Single and combined edits in a nanobody designed against BolA

The target is the transcriptional regulator BolA from Holospora.

Target sequence: MNFTTDSSVTNVVWVHQQLIQAFPGALVTVTDTRKDDQHLSVHIITALFKDVSLIQRHRQVYSALQGETGYRVHALSLCTQTPEEAS

Starting nanobody, numbered sequentially along the chain: QVQLVESGGGSVQAGGSLRLSCAASGSTSNLNSYGWYRQAPGKQRELVAAIDFFGRTRYADFVKGRFTISRDNAKNTVYLQMNSLKPEDTAVYYCKALVLDLSHDNGAYDYWGQGTQVTVSS

All structures and binding effects described here are computed predictions, not measurements.

(1) The first mutant combines Phe53Val, Asp105Phe and Asn106Tyr and is predicted to be severely damaging relative to the parent sequence, meaning the best design so far. In the parent, CDR2 residue Phe53 rests against target Arg59. In CDR3, the Asp105 backbone hydrogen-bonds to target Ser77, and Asn106 lies at the edge of the same strand. The mutant has no reliable bound model, so the smaller side chain at 53 cannot be separated from the two added rings.

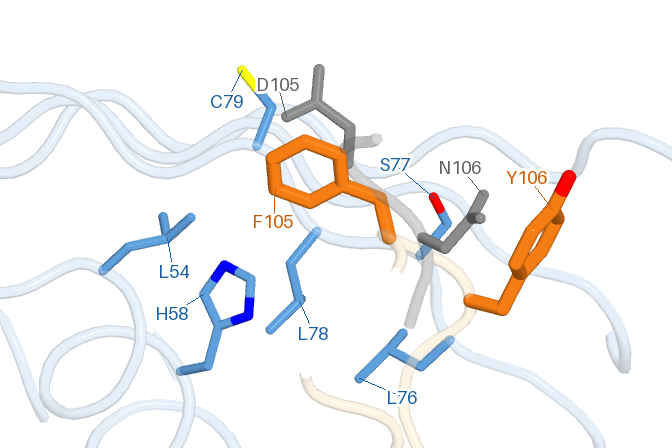
Asn106Tyr and Asp105Phe near target His58, Ser77 and Leu78, with old side chains gray, new ones orange and target residues blue. Only one of the repeated predictions is pictured each time, with dashes for its possible hydrogen bonds; the discussion ignores those that don't recur across predictions.

(2) Asn32Leu, in CDR1, is predicted to be highly damaging. Asn32 only grazes target Arg59 and Tyr62, yet with leucine the nanobody cannot be placed with confidence. Such light contacts do not explain the size of the effect; a polar side chain may be needed beside the arginine or to shape the loop.

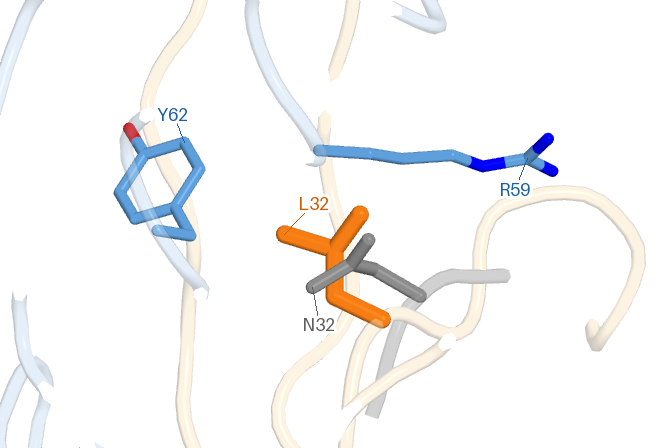
Asn32Leu with target Arg59 and Tyr62.

(3) For Leu31Phe, Leu98Ile and Gly107Trp together, the prediction is strongly damaging. The parent's Leu98 packs against target Tyr62, while Leu31 brushes target Arg59 and Gly107 brushes target Tyr62 and Leu76. No dependable complex emerges. Altered branching at 98 or added bulk at the other two positions could be responsible.

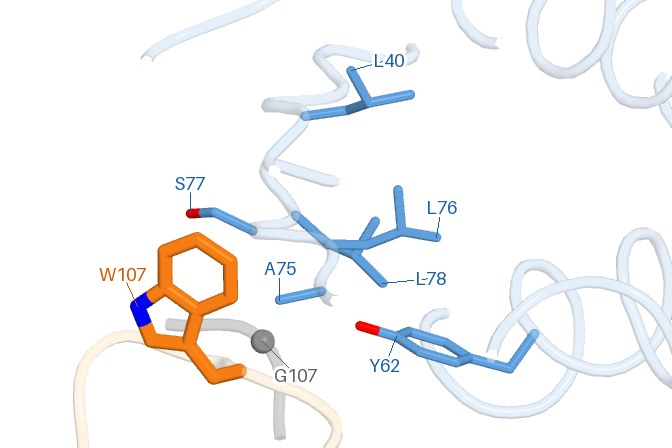
Gly107Trp with target Tyr62 and the segment from Ala75 to Leu78.

(4) The mutant carrying Leu31Asp, Asn32Leu and Leu100Asn is predicted to be severely damaging, and its binding mode is unresolved. Leu100 ordinarily gives target Tyr62 a hydrophobic partner, which asparagine would replace poorly, and residues 31 and 32 sit at the margin of target Arg59. Because Asn32Leu does comparable harm alone, the result says little about the other two edits.

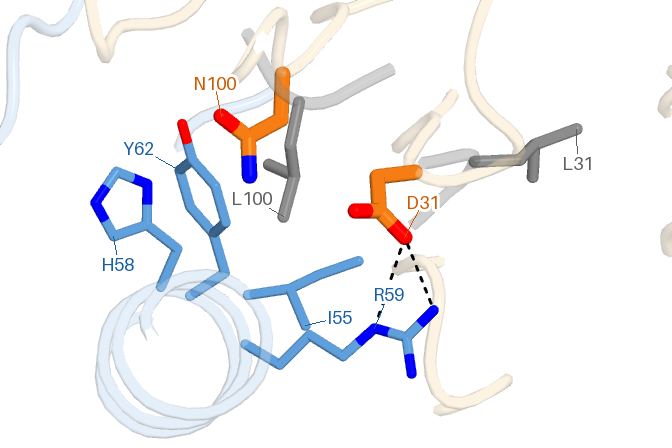
Leu100Asn and Leu31Asp with target Ile55, His58, Arg59 and Tyr62.

(5) Phe54Ala, Arg58His and Leu100Tyr are jointly predicted to be very damaging. All three replace packing residues: Phe54 covers target Arg59, Gln60 and Ser63, the nanobody's Arg58 lies against target Gln66, and Leu100 meets target Tyr62. Removing the broad ring at 54 is a plausible cause, but the edits are not isolated and the mutant lacks a trustworthy model.

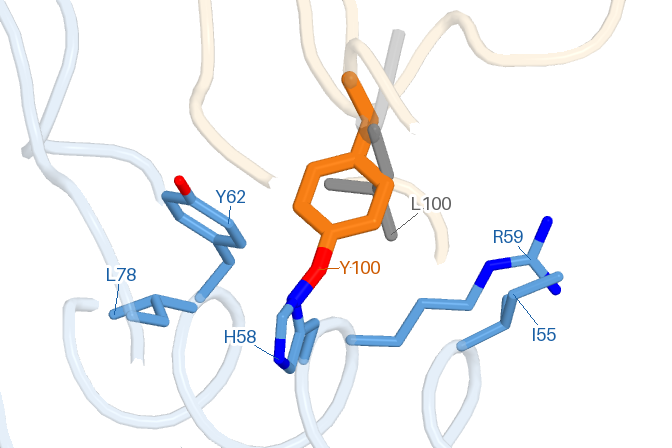
Leu100Tyr with target His58, Arg59 and Tyr62.

(6) Combining Ser29Thr, Leu102Pro and Gly107His is predicted to be damaging, though less so than the preceding mutants. Leu102 spans target Leu54, Ile55 and His58, whereas proline reaches only Ile55. Thr29 remains marginal to target Arg59, and His107 finds no stable partner. The nanobody gains packing between Ala108 and target Tyr62 but loses the backbone hydrogen bond from Asp105 to target Ser77. Poorer coverage of the helix at 102 may contribute to the decline.

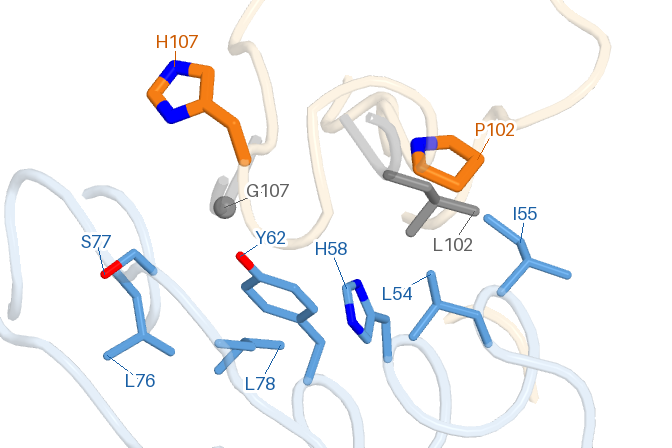
Leu102Pro and Gly107His with target Leu54, Ile55, His58, Tyr62 and Leu76.

(7) Asn32Asp is predicted to be tolerated, with essentially no net change, and the parent sequence stands. The new carboxylate turns a glancing contact with target Arg59 into a salt bridge. Elsewhere, Ala108 settles against target Tyr62 and the Asp105 backbone releases target Ser77, so gains and losses may cancel. The contrast with leucine suggests that position 32 suits a small polar side chain.

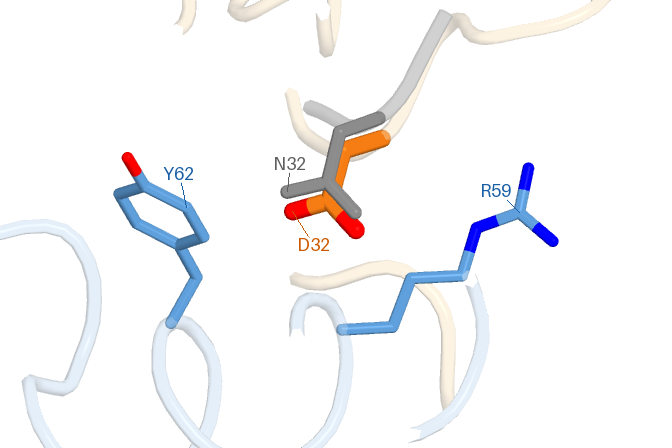
Asn32Asp with target Arg59 and Tyr62.

(8) The CDR2 edit Asp52Phe is predicted to be severely damaging. Asp52 both hydrogen-bonds to target Ser63 and fits closely against it, while the mutant gives no credible bound arrangement. Phenylalanine cannot accept that hydrogen bond and is probably too large for the space beside the helix.

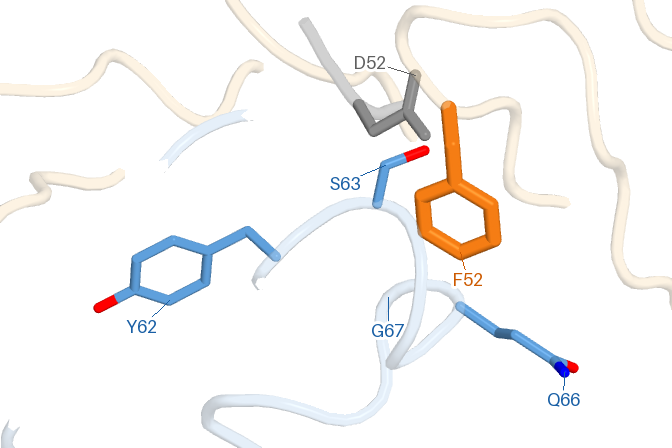
Asp52Phe with target Tyr62, Ser63, Gln66 and Gly67.

(9) With Gly107Tyr, the predicted outcome is neutral: the edit is tolerated but not carried forward. Glycine scarcely reaches target Tyr62 and Leu76, whereas tyrosine lies along target Ala75, Leu76 and Ser77. There is apparently room for a ring here, although the extra contact brings no computed benefit.

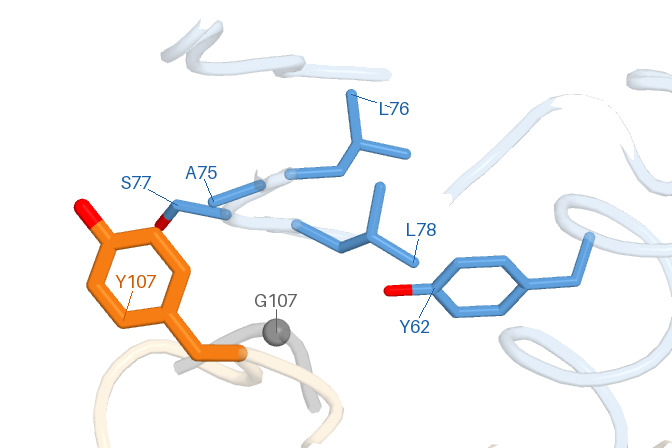
Gly107Tyr with target Ala75, Leu76 and Ser77.

(10) Leu31Ile, Asp105Ser and Asn106Thr make a mutant that is predicted to be highly damaging. In the parent, Leu31 and Asn106 touch the target only lightly, and Asp105 bonds to target Ser77 through its backbone. The mutant cannot be positioned reliably. Isoleucine and threonine both branch next to the backbone and might distort their loops, but the contacts identify no cause.

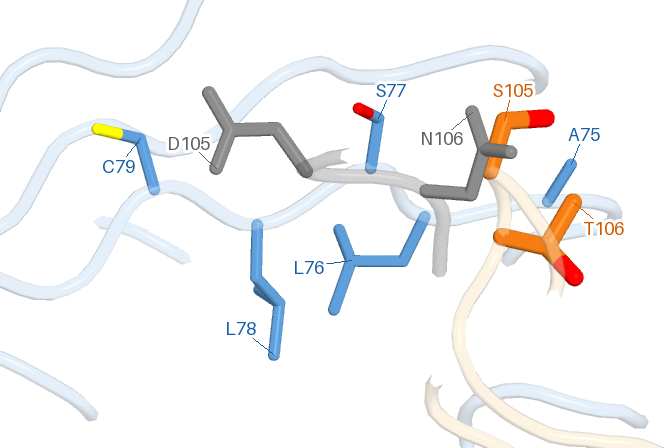
Asn106Thr and Asp105Ser with the target segment from Ala75 to Cys79.

(11) Asp105Ser alone is predicted to be advantageous, and this mutant becomes the parent sequence. Serine keeps the backbone hydrogen bond to target Ser77, so the contacts at this position do not account for the gain. A smaller, uncharged residue may suit the CDR3 loop better. The harm in mutant 10 therefore probably involves Leu31Ile, Asn106Thr or both.

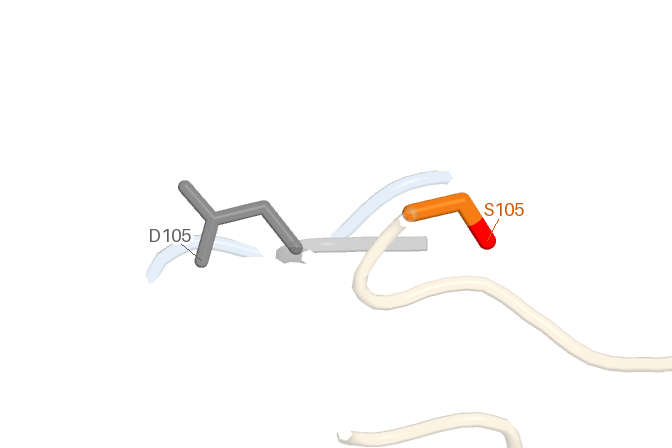
Asp105Ser in the superimposed nanobodies, with no target residue near enough to be drawn.

(12) Adding Asn32Asp, Thr57Pro and Arg58Asn is predicted to be advantageous, and all three edits are carried forward. In the current parent, the nanobody's Arg58 packs on target Met1 and Phe3; Asn58 keeps Phe3 and adds a hydrogen bond to the backbone of target Gln66. Pro57 still only skims target Met1, and Asp32 forms no salt bridge this time. In CDR1, the Ser29 backbone gains a hydrogen bond to target Arg59 and Ser33 meets target Gly67, while in CDR3 Ser105 loses its bond to target Ser77. A short amide seems well suited to the target backbone near Gln66, but the gain belongs to the edits as a set.

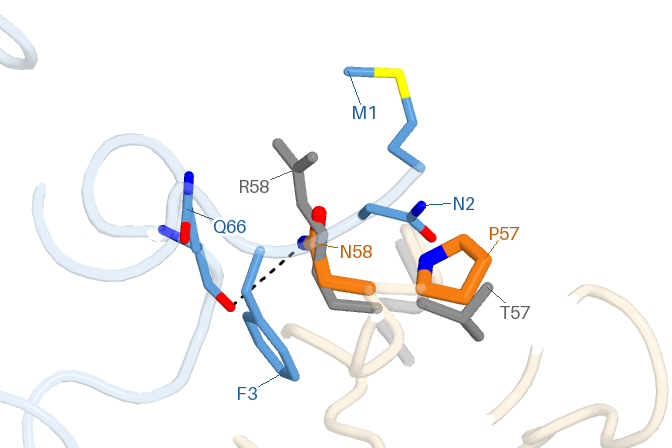
Arg58Asn and Thr57Pro with target Met1, Asn2, Phe3 and Gln66.

(13) The combination of Tyr34Met, His104Gly and Asp110Glu is predicted to be advantageous and supplies the next parent sequence. None of the replaced residues holds a lasting target contact, and neither does Met34 or Gly104. Glu110 approaches target Glu68, a pairing of like charges that would normally be unfavorable. New packing appears elsewhere, between the nanobody's Asn58 and target Met1 and between its Lys96 and target Glu68. The benefit may be indirect, through loop shape, and cannot be assigned to one edit.

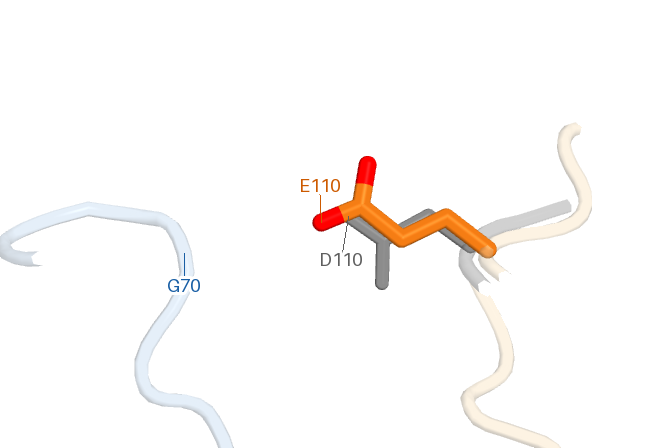
Asp110Glu with target Gly70.

(14) Phe53Gln, Asn58His and Asn106Leu together are predicted to be severely damaging, with no dependable model of the complex. Phe53 packs on target Arg59, and both asparagines are by now well engaged. Asn58 contacts target Met1 and Phe3 and bonds to the backbone of target Gln66. Asn106 packs on target His58 and Leu78 and bonds to the Leu78 backbone through both its main chain and its side chain. Leucine cannot make that side-chain bond, one of several possible losses.

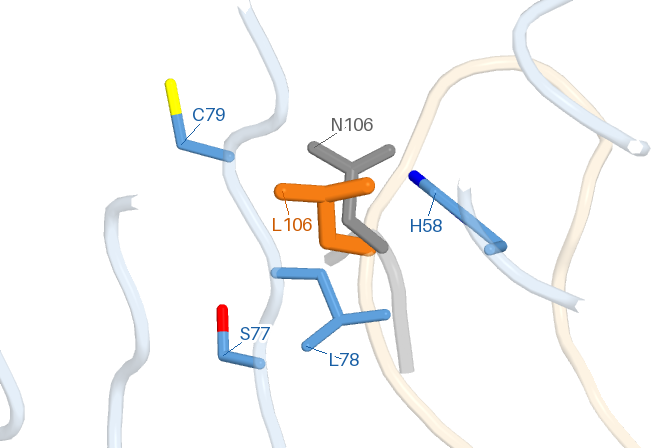
Asn106Leu with target His58, Ser77, Leu78 and Cys79.

(15) A strongly damaging effect is predicted once Asp52Tyr, Phe54Met and Leu102Phe are combined. The parent uses these positions to grip one target helix, with Asp52 at Ser63, Phe54 across Arg59, Gln60 and Ser63, and Leu102 on Leu54, Ile55 and His58. The mutant's placement is uncertain. The result agrees with mutant 8 in arguing against a ring at 52, although the other edits may contribute.

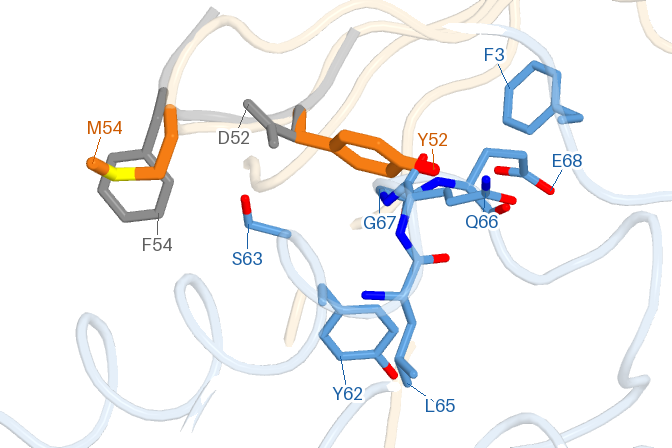
Asp52Tyr and Phe54Met, superimposed on the parent complex, with target Tyr62, Ser63, Gln66 and Gly67.

(16) On its own, Phe54Glu is predicted to be highly damaging. The packing against target Arg59, Gln60 and Ser63 disappears, and glutamate merely grazes target Gln56. The nanobody's Ser29 and Ser33 lose their holds on target Arg59 and Gly67, respectively. A salt bridge from Asp32 to target Arg59 and new Tyr37 contacts with target Gly67 and Tyr71 do not compensate. Even beside an arginine, this position appears to need a broad nonpolar surface more than an opposite charge.

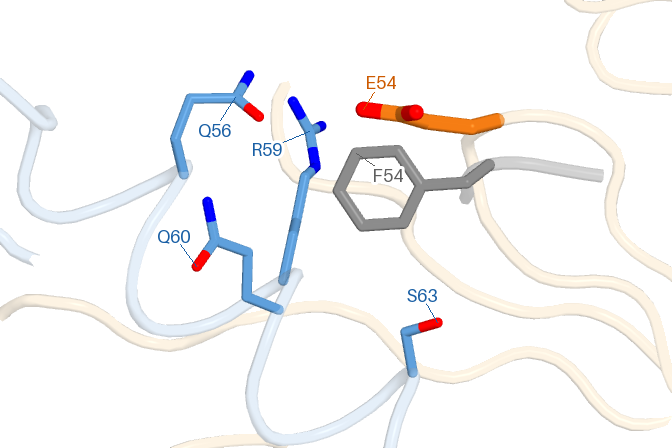
Phe54Glu with target Gln56, Arg59, Gln60 and Ser63.

(17) For the mutant with Ala50Leu, Pro57Leu and Leu102Tyr, the predicted effect is very damaging. Ala50 fits against target Phe3 and Glu68, but Leu50 meets target Gly67 instead, and Leu57 gives up the faint contact with target Met1. Tyr102 retains the same partners as leucine. The nanobody's Ser33 leaves target Gly67 and its Tyr37 trades packing on target Glu68 for Tyr71, while Asp32 pairs with target Arg59 and Lys96 bonds to the target Gly67 backbone. Bulk at 50 may displace the target loop, though that edit is not tested alone.

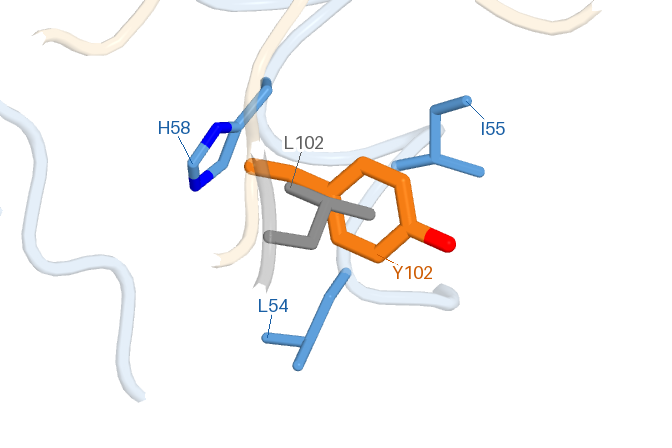
Leu102Tyr with target Leu54, Ile55 and His58.

(18) Asp32Tyr, Pro57Phe and Ser105Asn are collectively predicted to be severely damaging, and no convincing complex results. The original residues make only slight contacts: Asp32 with target Arg59, Tyr62 and Gly67, Pro57 with target Met1, and Ser105 with target Ser77. These explain little, although the outcome is consistent with a preference for small polar residues at 32.

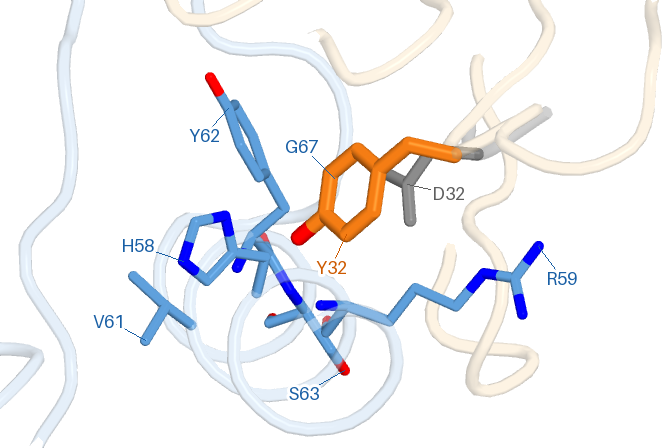
Asp32Tyr, superimposed on the parent complex, with target Arg59, Tyr62 and Gly67.

(19) The mutant bearing Tyr59Leu, Leu98Lys and Gly107Met is predicted to be highly damaging and has no reliable binding mode. In the parent, the backbone of the nanobody's Tyr59 pairs with those of target Met1 and Phe3, Leu98 packs on target Tyr62, and Gly107 is peripheral. Lysine would put a charge into a hydrophobic contact, a plausible but unisolated cause.

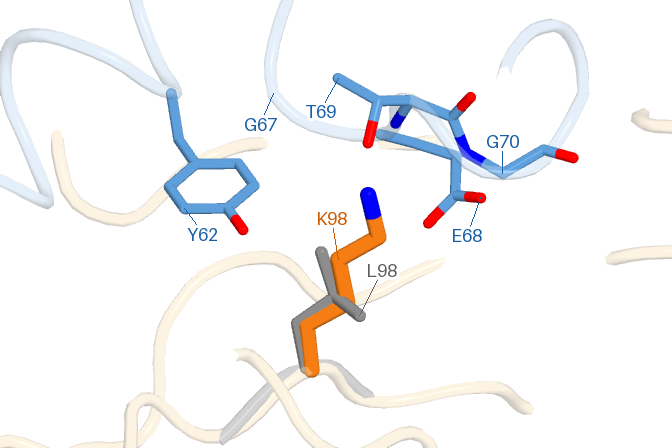
Leu98Lys, superimposed on the parent complex, with target Tyr62, Gly67 and Glu68.

The best design is mutant 13, which carries Asn32Asp, Tyr34Met, Thr57Pro, Arg58Asn, His104Gly, Asp105Ser and Asp110Glu. It is predicted to be far better than the starting nanobody, and its interface is modelled with confidence.

Final sequence: QVQLVESGGGSVQAGGSLRLSCAASGSTSNLDSMGWYRQAPGKQRELVAAIDFFGRPNYADFVKGRFTISRDNAKNTVYLQMNSLKPEDTAVYYCKALVLDLSGSNGAYEYWGQGTQVTVSS

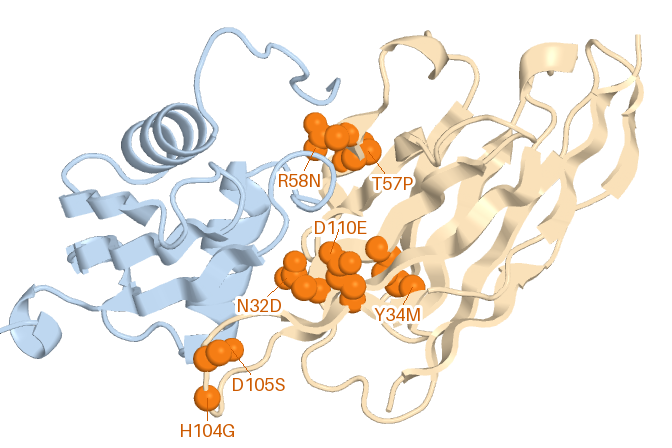
The final complex, with BolA pale blue, the nanobody pale orange and side chains that differ from the start shown as orange spheres.

The predictions favor a binder that covers the BolA helix from Leu54 to Ser63 with nonpolar side chains: leucines at 98, 100 and 102 against target Tyr62, His58, Ile55 and Leu54, and phenylalanines at 53 and 54 against target Arg59. Small polar residues complete this face, with Asp52 bonding to target Ser63 and asparagine or aspartate at 32. Single edits support the preferences at 32, 52 and 54; the others rest on modelled contacts and combined edits.

Around the helix, the favored design holds exposed target backbone. Its Asn106 bonds to target Leu78, Asn58 to target Gln66 and Ser33 to target Gly67, while the main chain of its Tyr59 pairs with the target's N-terminus. The nanobody's Leu47 and small Ala50 accommodate target Phe3, its Tyr37 and Lys96 give target Glu68 a hydrogen bond and a salt bridge, and serine is preferred to aspartate at 105.

The predictions argue against leucine at 32, a ring at 52 and an acid at 54, and less directly against proline at 102, bulk at 50 or replacement of Asn106. An added salt bridge at 32 or added packing at 107 does not by itself improve predicted binding.